Recognition of a BolA family regulator by a nanobody

The surface covered by the nanobody comprised a stretch of β-sheet, an adjoining loop and a helix near the C-terminus of the target, a bacterial BolA family transcriptional regulator. All structures and binding effects described here were computed, and none was measured.

Target sequence: MTFGEIRERIERELGEGTKAHIEGMPGVTADHVQGLIVSPQFEGKTMIACHRMVMQLFNTEIASNELHAFTFKTFTPEQYEQQFQQISVPGKG

Starting nanobody: QVQLQESGGGLVQSGGSLRLSCAASRNDFSIGAAGWYRQAPGNQRELVASIGLVGRADYVDSVKGRFTISRDIAENTVYLQMNSLNPEDTAVYYCKGHLFTFSDSAAYWGKGTQVTVSS

Predicted structure:
Amino acid sequence: MTFGEIRERIERELGEGTKAHIEGMPGVTADHVQGLIVSPQFEGKTMIACHRMVMQLFNTEIASNELHAFTFKTFTPEQYEQQFQQISVPGKG
Amino acid sequence: QVQLQESGGGLVQSGGSLRLSCAASRNDFSIGAAGWYRQAPGNQRELVASIGLVGRADYVDSVKGRFTISRDIAENTVYLQMNSLNPEDTAVYYCKGHLFTFSDSAAYWGKGTQVTVSS
Repeated sequence: MTFGEIRERIERELGEGTKAHIEGMPGVTADHVQGLIVSPQFEGKTMIACHRMVMQLFNTEIASNELHAFTFKTFTPEQYEQQFQQISVPGKG
Repeated sequence: QVQLQESGGGLVQSGGSLRLSCAASRNDFSIGAAGWYRQAPGNQRELVASIGLVGRADYVDSVKGRFTISRDIAENTVYLQMNSLNPEDTAVYYCKGHLFTFSDSAAYWGKGTQVTVSS
């Protein structure tokens, strides 16, 4: 699977407000995939439950070993904002 | 326009240490997966160390145990701690990293920082 295909499936299947960043690791083969996934669907869920929600989208590819090295972190939108603070505030440098 | 900027290079004696930094030029971009590369005169640029989006680090054999890559999300900076330097480590060191916002991501190179290790 391409990184774009992985991203698109996650964003489609986890629903509105979901955003995924899917990247490779420099110097490692393209089948070593890492993700940062933000979704309102993670609200109120354990880390293990969130992980399963994502992994189940790829059961076929995991079974066929098309996707065998996929590591990711899950965030609610609130957790993402607290961790990364991505929006610039007018009037601050 | 967002860019990556390296710092911390310089001249150091064999056995010495340096810490390189690689920072995004804008605070609305975060550094994800990144790598340090080096290029000695007459050679191709080669990967030295890498760190993944979720923090896993990897190293080429020639630097294992001597170099440490890390990322500080709060400082939005990737570091390369270089210990036990020898003259063969002399090169221009480049940072390459993915910079992302909530909605966007692309890869960028820094402009490089010179590391020179004397006798």

Residues are numbered sequentially along each chain, without an antibody numbering scheme. Each step was compared with the current lead, the best design up to that point.

1. S50T and L53Y, both in CDR2, decreased predicted affinity. In the starting design, S50 lay against target P26 and hydrogen-bonded to its backbone, while L53 nestled among target H21, E23, Q34, G35 and L36. The variant could not be placed reliably on the target. Either larger side chain may have disturbed a close fit, and the starting design remained the current lead.

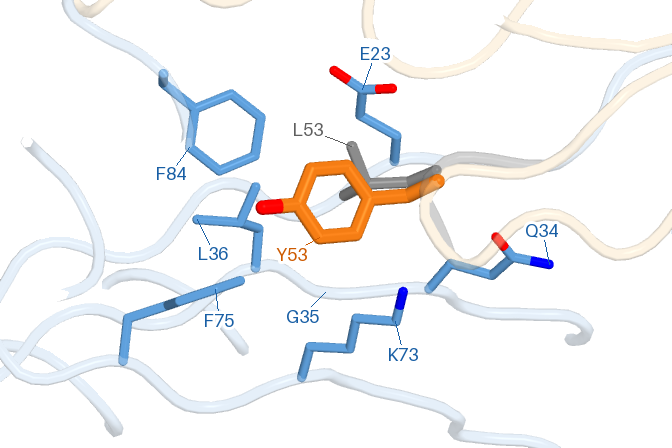
L53Y is overlaid on the earlier pose near target Q34, G35 and L36, with the old side chain gray, the new one orange and target residues blue. Each close-up shows one of several predicted models, with close polar atoms joined by dashes; the description keeps to bonds found in a majority of the models.

2. Predicted affinity increased with H98N in CDR3. The histidine had rested against target E23, whereas the asparagine formed a hydrogen bond to it, plausibly because a small amide donor suited that carboxylate. Nearby, nanobody T101 and F102 lost backbone hydrogen bonds to target H21, but F102 gained packing against target A20 and H21, and nanobody A33 against target P26. This variant became the current lead.

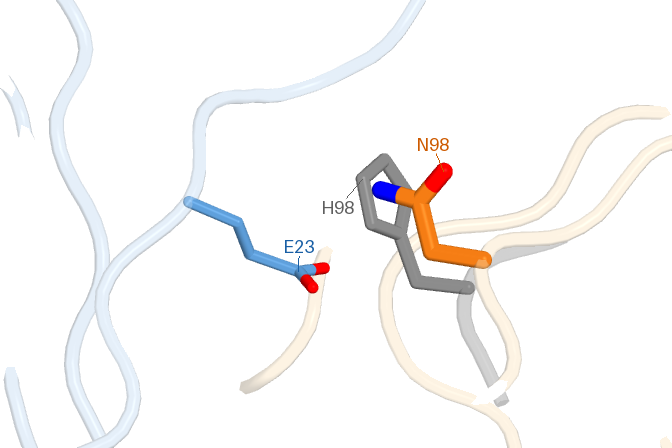
H98N is shown beside target E23.

3. The CDR3 mutations S103Y and S105R brought a decrease in predicted affinity. Position 103 went from no stable contact to grazing target K19, and position 105 lost its faint contact with target H21. The packing that nanobody A33 and F102 had just acquired also disappeared, suggesting that the bulkier pair unsettled the interface while adding little.

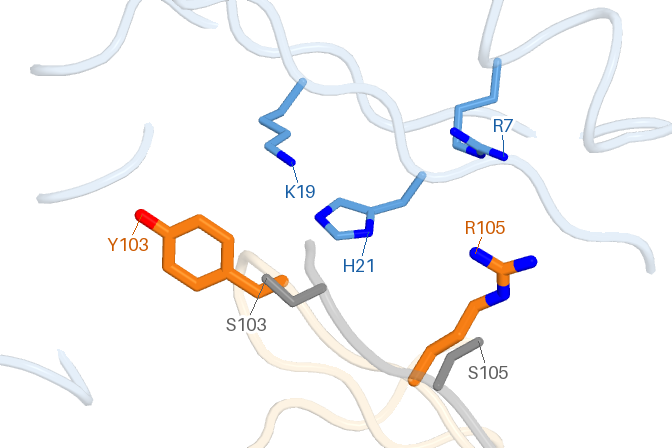
S103Y and S105R are shown with target R7, K19 and H21.

4. When S30N, D58N and S103Y were combined, predicted affinity decreased. Both asparagines improved on marginal contacts: N30 hydrogen-bonded to target Y80 and leaned on F84, while N58 bonded to the backbone of target G27 and leaned on V28. Y103 found no lasting partner, however, and nanobody F102 lost contact with target H21 and L36. That loss may have outweighed the new bonds.

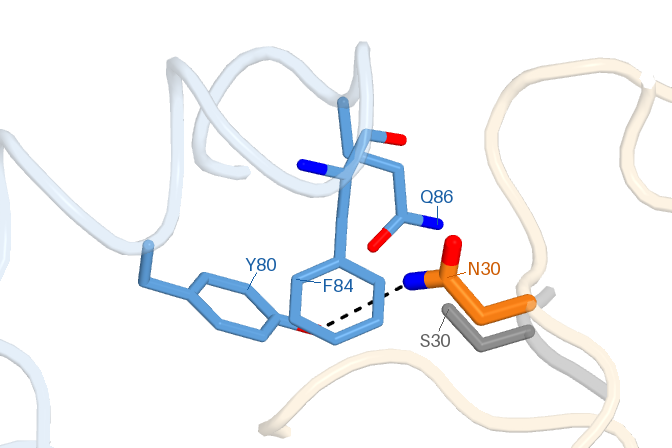
S30N is shown with target Y80, F84 and Q86.

5. D28E in CDR1 and A57L in CDR2 left predicted affinity essentially unchanged. The glutamate gave up a glancing contact with target Q86, and the leucine, like the alanine, only brushed target M25. Both positions appeared peripheral in this pose, and neither mutation was kept.

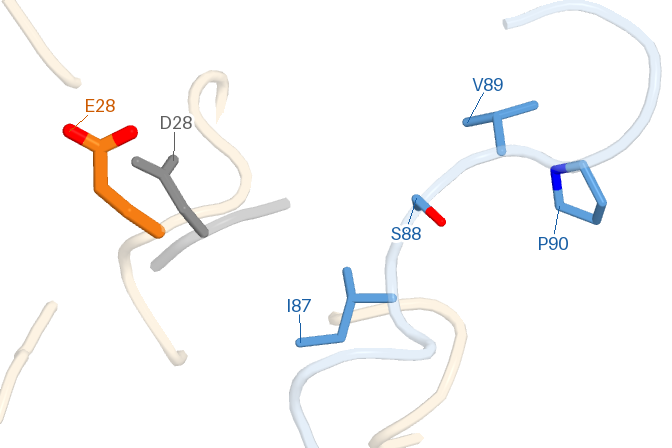
D28E is shown with target I87, S88, V89 and P90.

6. L53Y alone caused a large decrease in predicted affinity. The leucine had fitted against the target sheet around G35 and L36, with a backbone hydrogen bond to Q34. As in step 1, the tyrosine variant yielded no dependable pose. A long, rigid ring with a polar tip probably could not occupy the space that suited leucine.

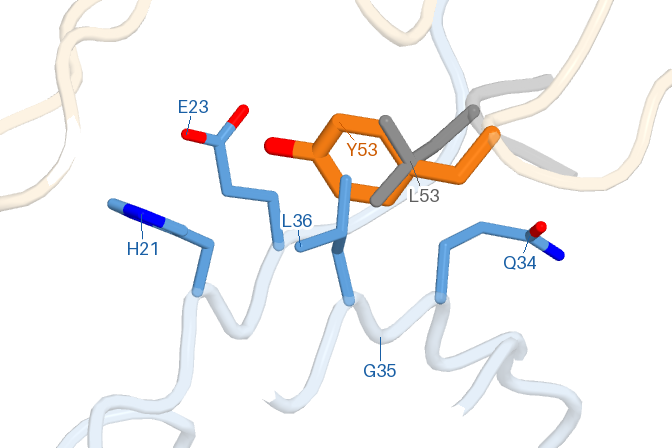
L53Y is shown with target H21, E23, Q34, G35 and L36.

7. With S103Y as the only mutation, predicted affinity decreased. The serine had no persistent contact in the current lead, and the tyrosine merely skimmed target K19, S88 and V89. These contacts did not explain the penalty, but the result suggested that S103Y had contributed to the decreases in steps 3 and 4.

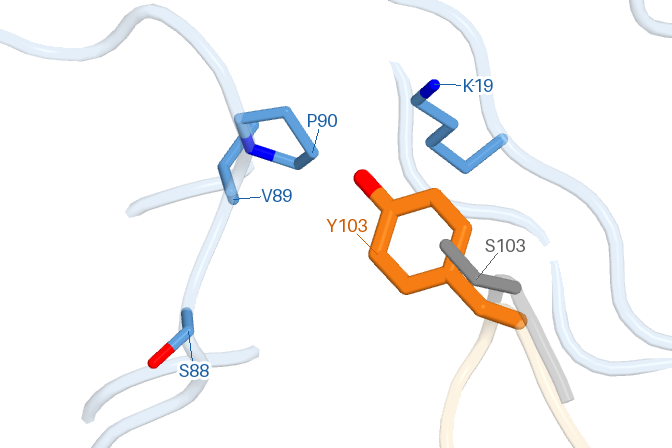
S103Y is shown with target K19, S88 and V89.

8. Pairing S30N with T101N held predicted affinity about level. N30 again replaced the serine's light contacts with a hydrogen bond to target Y80 and packing against F84, while position 101 stayed disengaged. An added hydrogen bond may do little more than repay the cost of displacing water. The current lead still carried only H98N.

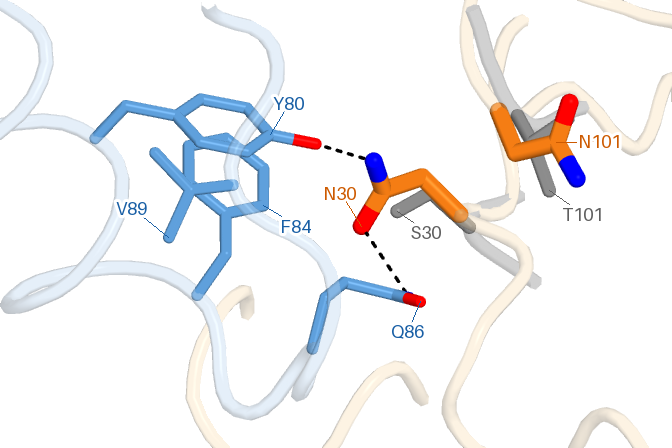
S30N and T101N are shown with target Y80, F84, Q86 and V89.

9. A decrease in predicted affinity followed A33V in CDR1. The valine kept the alanine's backbone hydrogen bond to target E23 and its contact with P26, and also pressed against target E23, M25 and Q34. Meanwhile, nanobody V54 lost its packing against target Q34. The branched side chain may have crowded a site where alanine already fitted.

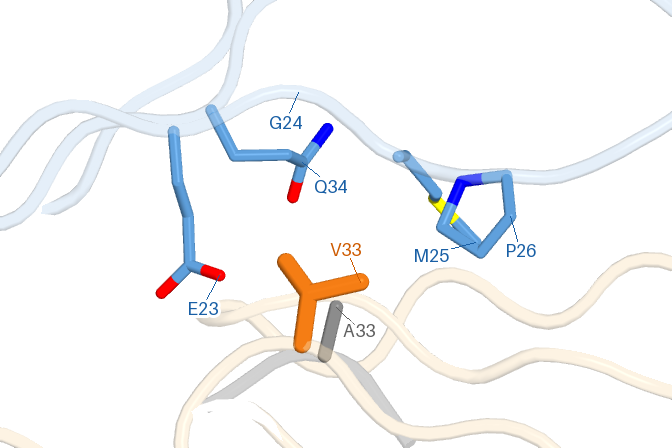
A33V is shown with target E23, M25, P26 and Q34.

10. The CDR1 mutations D28I and S30N produced a large increase in predicted affinity, and the pose shifted. Where S30 had only grazed the target helix, N30 hydrogen-bonded to target K73 and Q83 and added a backbone bond to K73. Nanobody N27 also bonded to target Q83, and nanobody I31 settled against target L36 and F75, while nanobody A33 let go of target E23 and P26. I28 itself made no stable contact. Since S30N had brought no gain in earlier combinations, replacing the charged aspartate may have helped the loop reseat, although D28I was never tested alone. Both mutations entered the current lead.

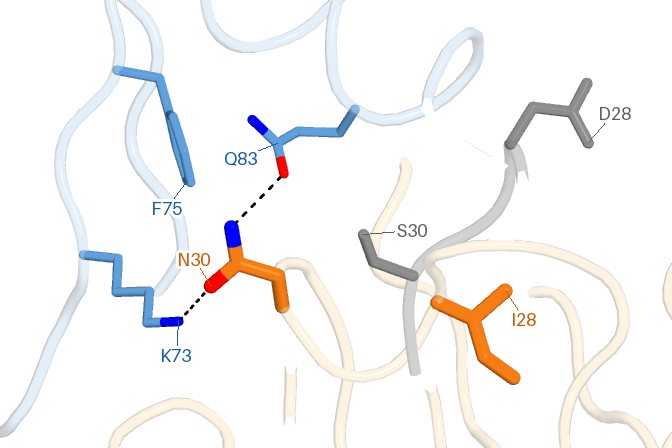
D28I and S30N are shown with target K73, F75 and Q83, with the earlier nanobody overlaid on the new pose.

11. Predicted affinity hardly moved with R26E and D58N. R26 had hydrogen-bonded to the backbone of target F84 and lain against I87, and the glutamate did neither. N58 exchanged the aspartate's hydrogen bonds to target V28 and T29 for packing against V28. These outlying bonds seemed dispensable, unless the two effects cancelled, and the pair was not retained.

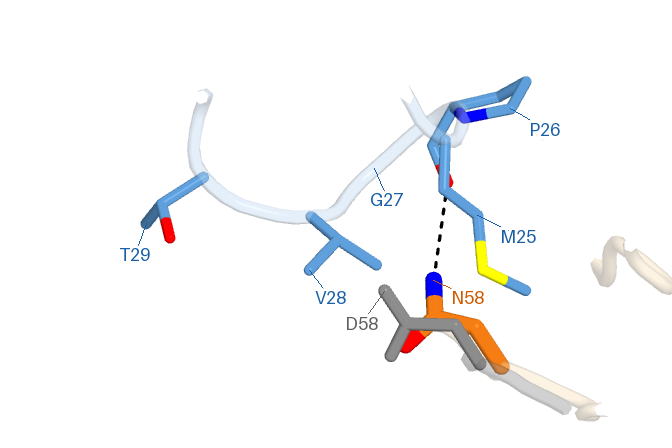
D58N is shown beside the target loop from M25 to T29.

12. Together, N30I, V54T and S105R increased predicted affinity. I30 kept the backbone hydrogen bond to target K73 and traded the asparagine's side-chain bonds for packing against target F75 and Q83. Nanobody I28 and I31 now reached target I87, and nanobody L53 gained a backbone bond to target K73. T54 touched target T71 and F72 as the valine had, and position 105 remained without a steady partner. A more continuous hydrophobic patch was a plausible cause, though no mutation was isolated. All three passed into the current lead.

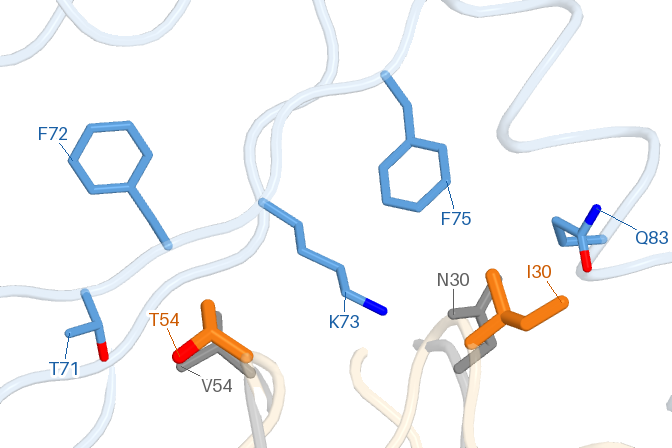
N30I and V54T are shown with target T71, F72, K73, F75 and Q83.

13. The reversion I30N, accompanied by T101N, decreased predicted affinity. N30 recovered its side-chain bonds to target K73 and Q83 but lacked the isoleucine's packing. N101 kept the threonine's backbone bond to target H21 while losing contact with F84, and nanobody I28, I31 and L99 all withdrew from target I87. Polar bonds apparently did not compensate for the lost nonpolar contact.

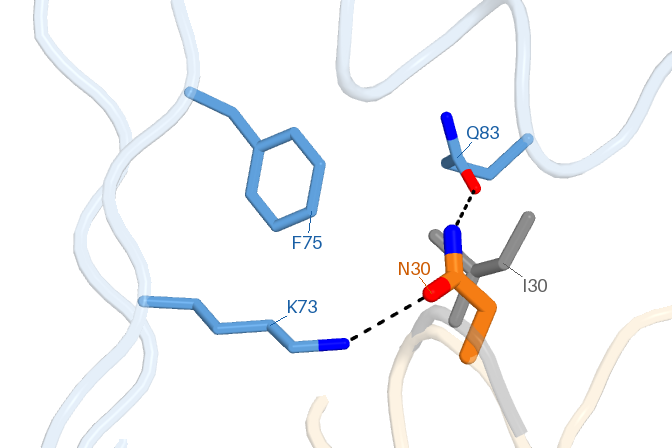
I30N is shown with target K73, F75 and Q83.

14. Combining I30N and T101N with S103Y also decreased predicted affinity relative to the current lead. Unlike the serine, Y103 lay against target F84, but nanobody positions 31 and 101 lost contact with that ring. Position 30 no longer reached target F75, and nanobody L53 lost its backbone bond to target K73. The new aromatic contact seemed a poor exchange.

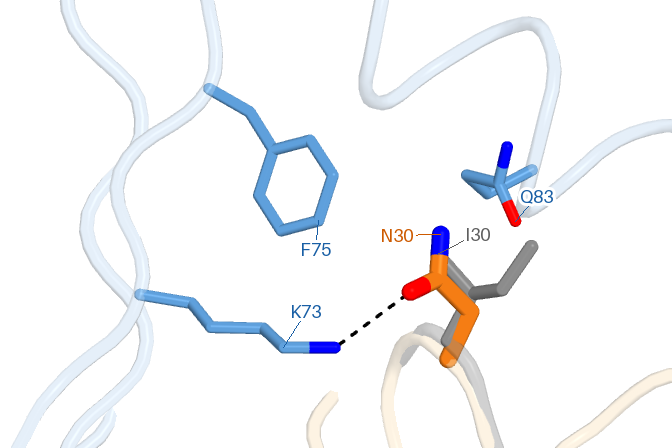
Target K73, F75 and Q83 are drawn around I30N.

15. For I31V, Y59N and L99Y, predicted affinity decreased sharply. I31 had been surrounded by target L36, F75, Y80, Q83, F84 and I87, L99 had rested on target I87, and Y59 had only brushed target V28. No reliable pose emerged for the variant. Shortening residue 31 or enlarging residue 99 could have spoiled the hydrophobic cluster, but the three effects could not be separated.

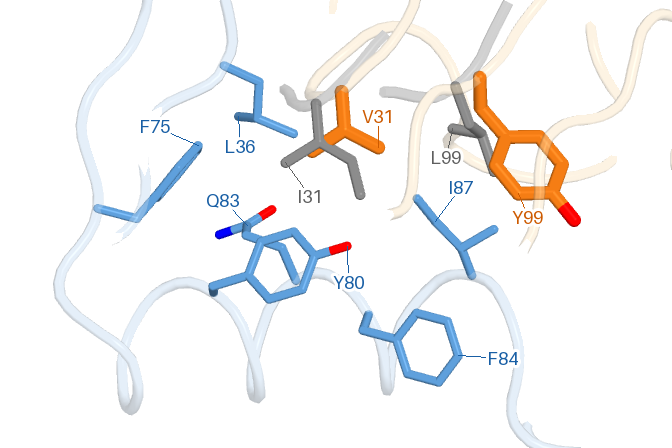
I31V and L99Y are shown with target L36, F75, Y80, F84 and I87.

16. A57L on its own led to a decrease in predicted affinity. The alanine's faint contact with target M25 vanished, and although nanobody T54 gained a hydrogen bond to target T71, nanobody L53 lost its backbone bond to target K73. The leucine may have nudged CDR2 out of position. The L53–K73 bond had not yet formed at step 5, which could explain why A57L was tolerated there alongside D28E.

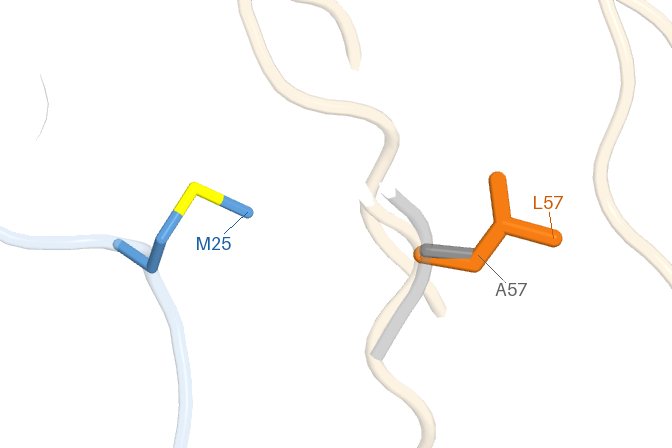
A57L is shown beside target M25.

The best design was that of step 12, with a large increase in predicted affinity over the start and a confidently modelled interface. It differed from the starting nanobody by D28I, S30I, V54T, H98N and S105R.

Final nanobody: QVQLQESGGGLVQSGGSLRLSCAASRNIFIIGAAGWYRQAPGNQRELVASIGLTGRADYVDSVKGRFTISRDIAENTVYLQMNSLNPEDTAVYYCKGNLFTFSDRAAYWGKGTQVTVSS

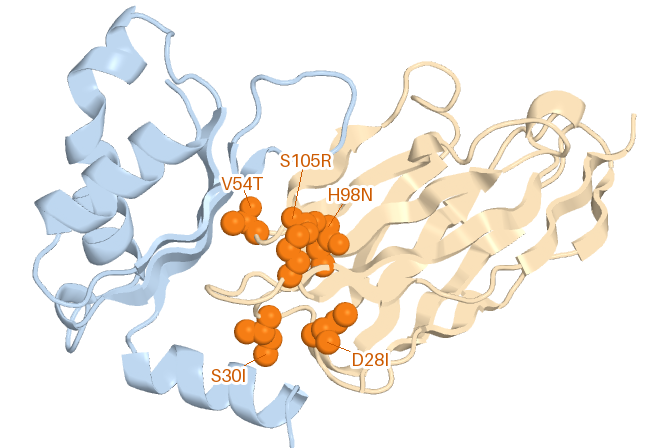
The whole final complex is shown with the target pale blue, the nanobody pale orange and the side chains that differ from the start as orange spheres.

The predictions favored a binder that covered the target's sheet and helix with closely fitting hydrophobic side chains, secured by backbone hydrogen bonds to target H21, Q34 and K73. In CDR1, this meant isoleucines at 28, 30 and 31, which between them covered target F75, F84 and I87. In CDR2, it meant leucine at 53 against target L36. In CDR3, F100 and F102, neither of them varied, spread their rings over the sheet, T101 met target F84, and asparagine was preferred to histidine at 98 in the earlier pose.

The predictions argued against extra bulk in the form of tyrosine at nanobody position 53 or 103, valine at 33 or, in the final pose, leucine at 57. They also disfavored combinations that thinned the hydrophobic cluster around nanobody I30 and I31, even when hydrogen bonds were gained in return.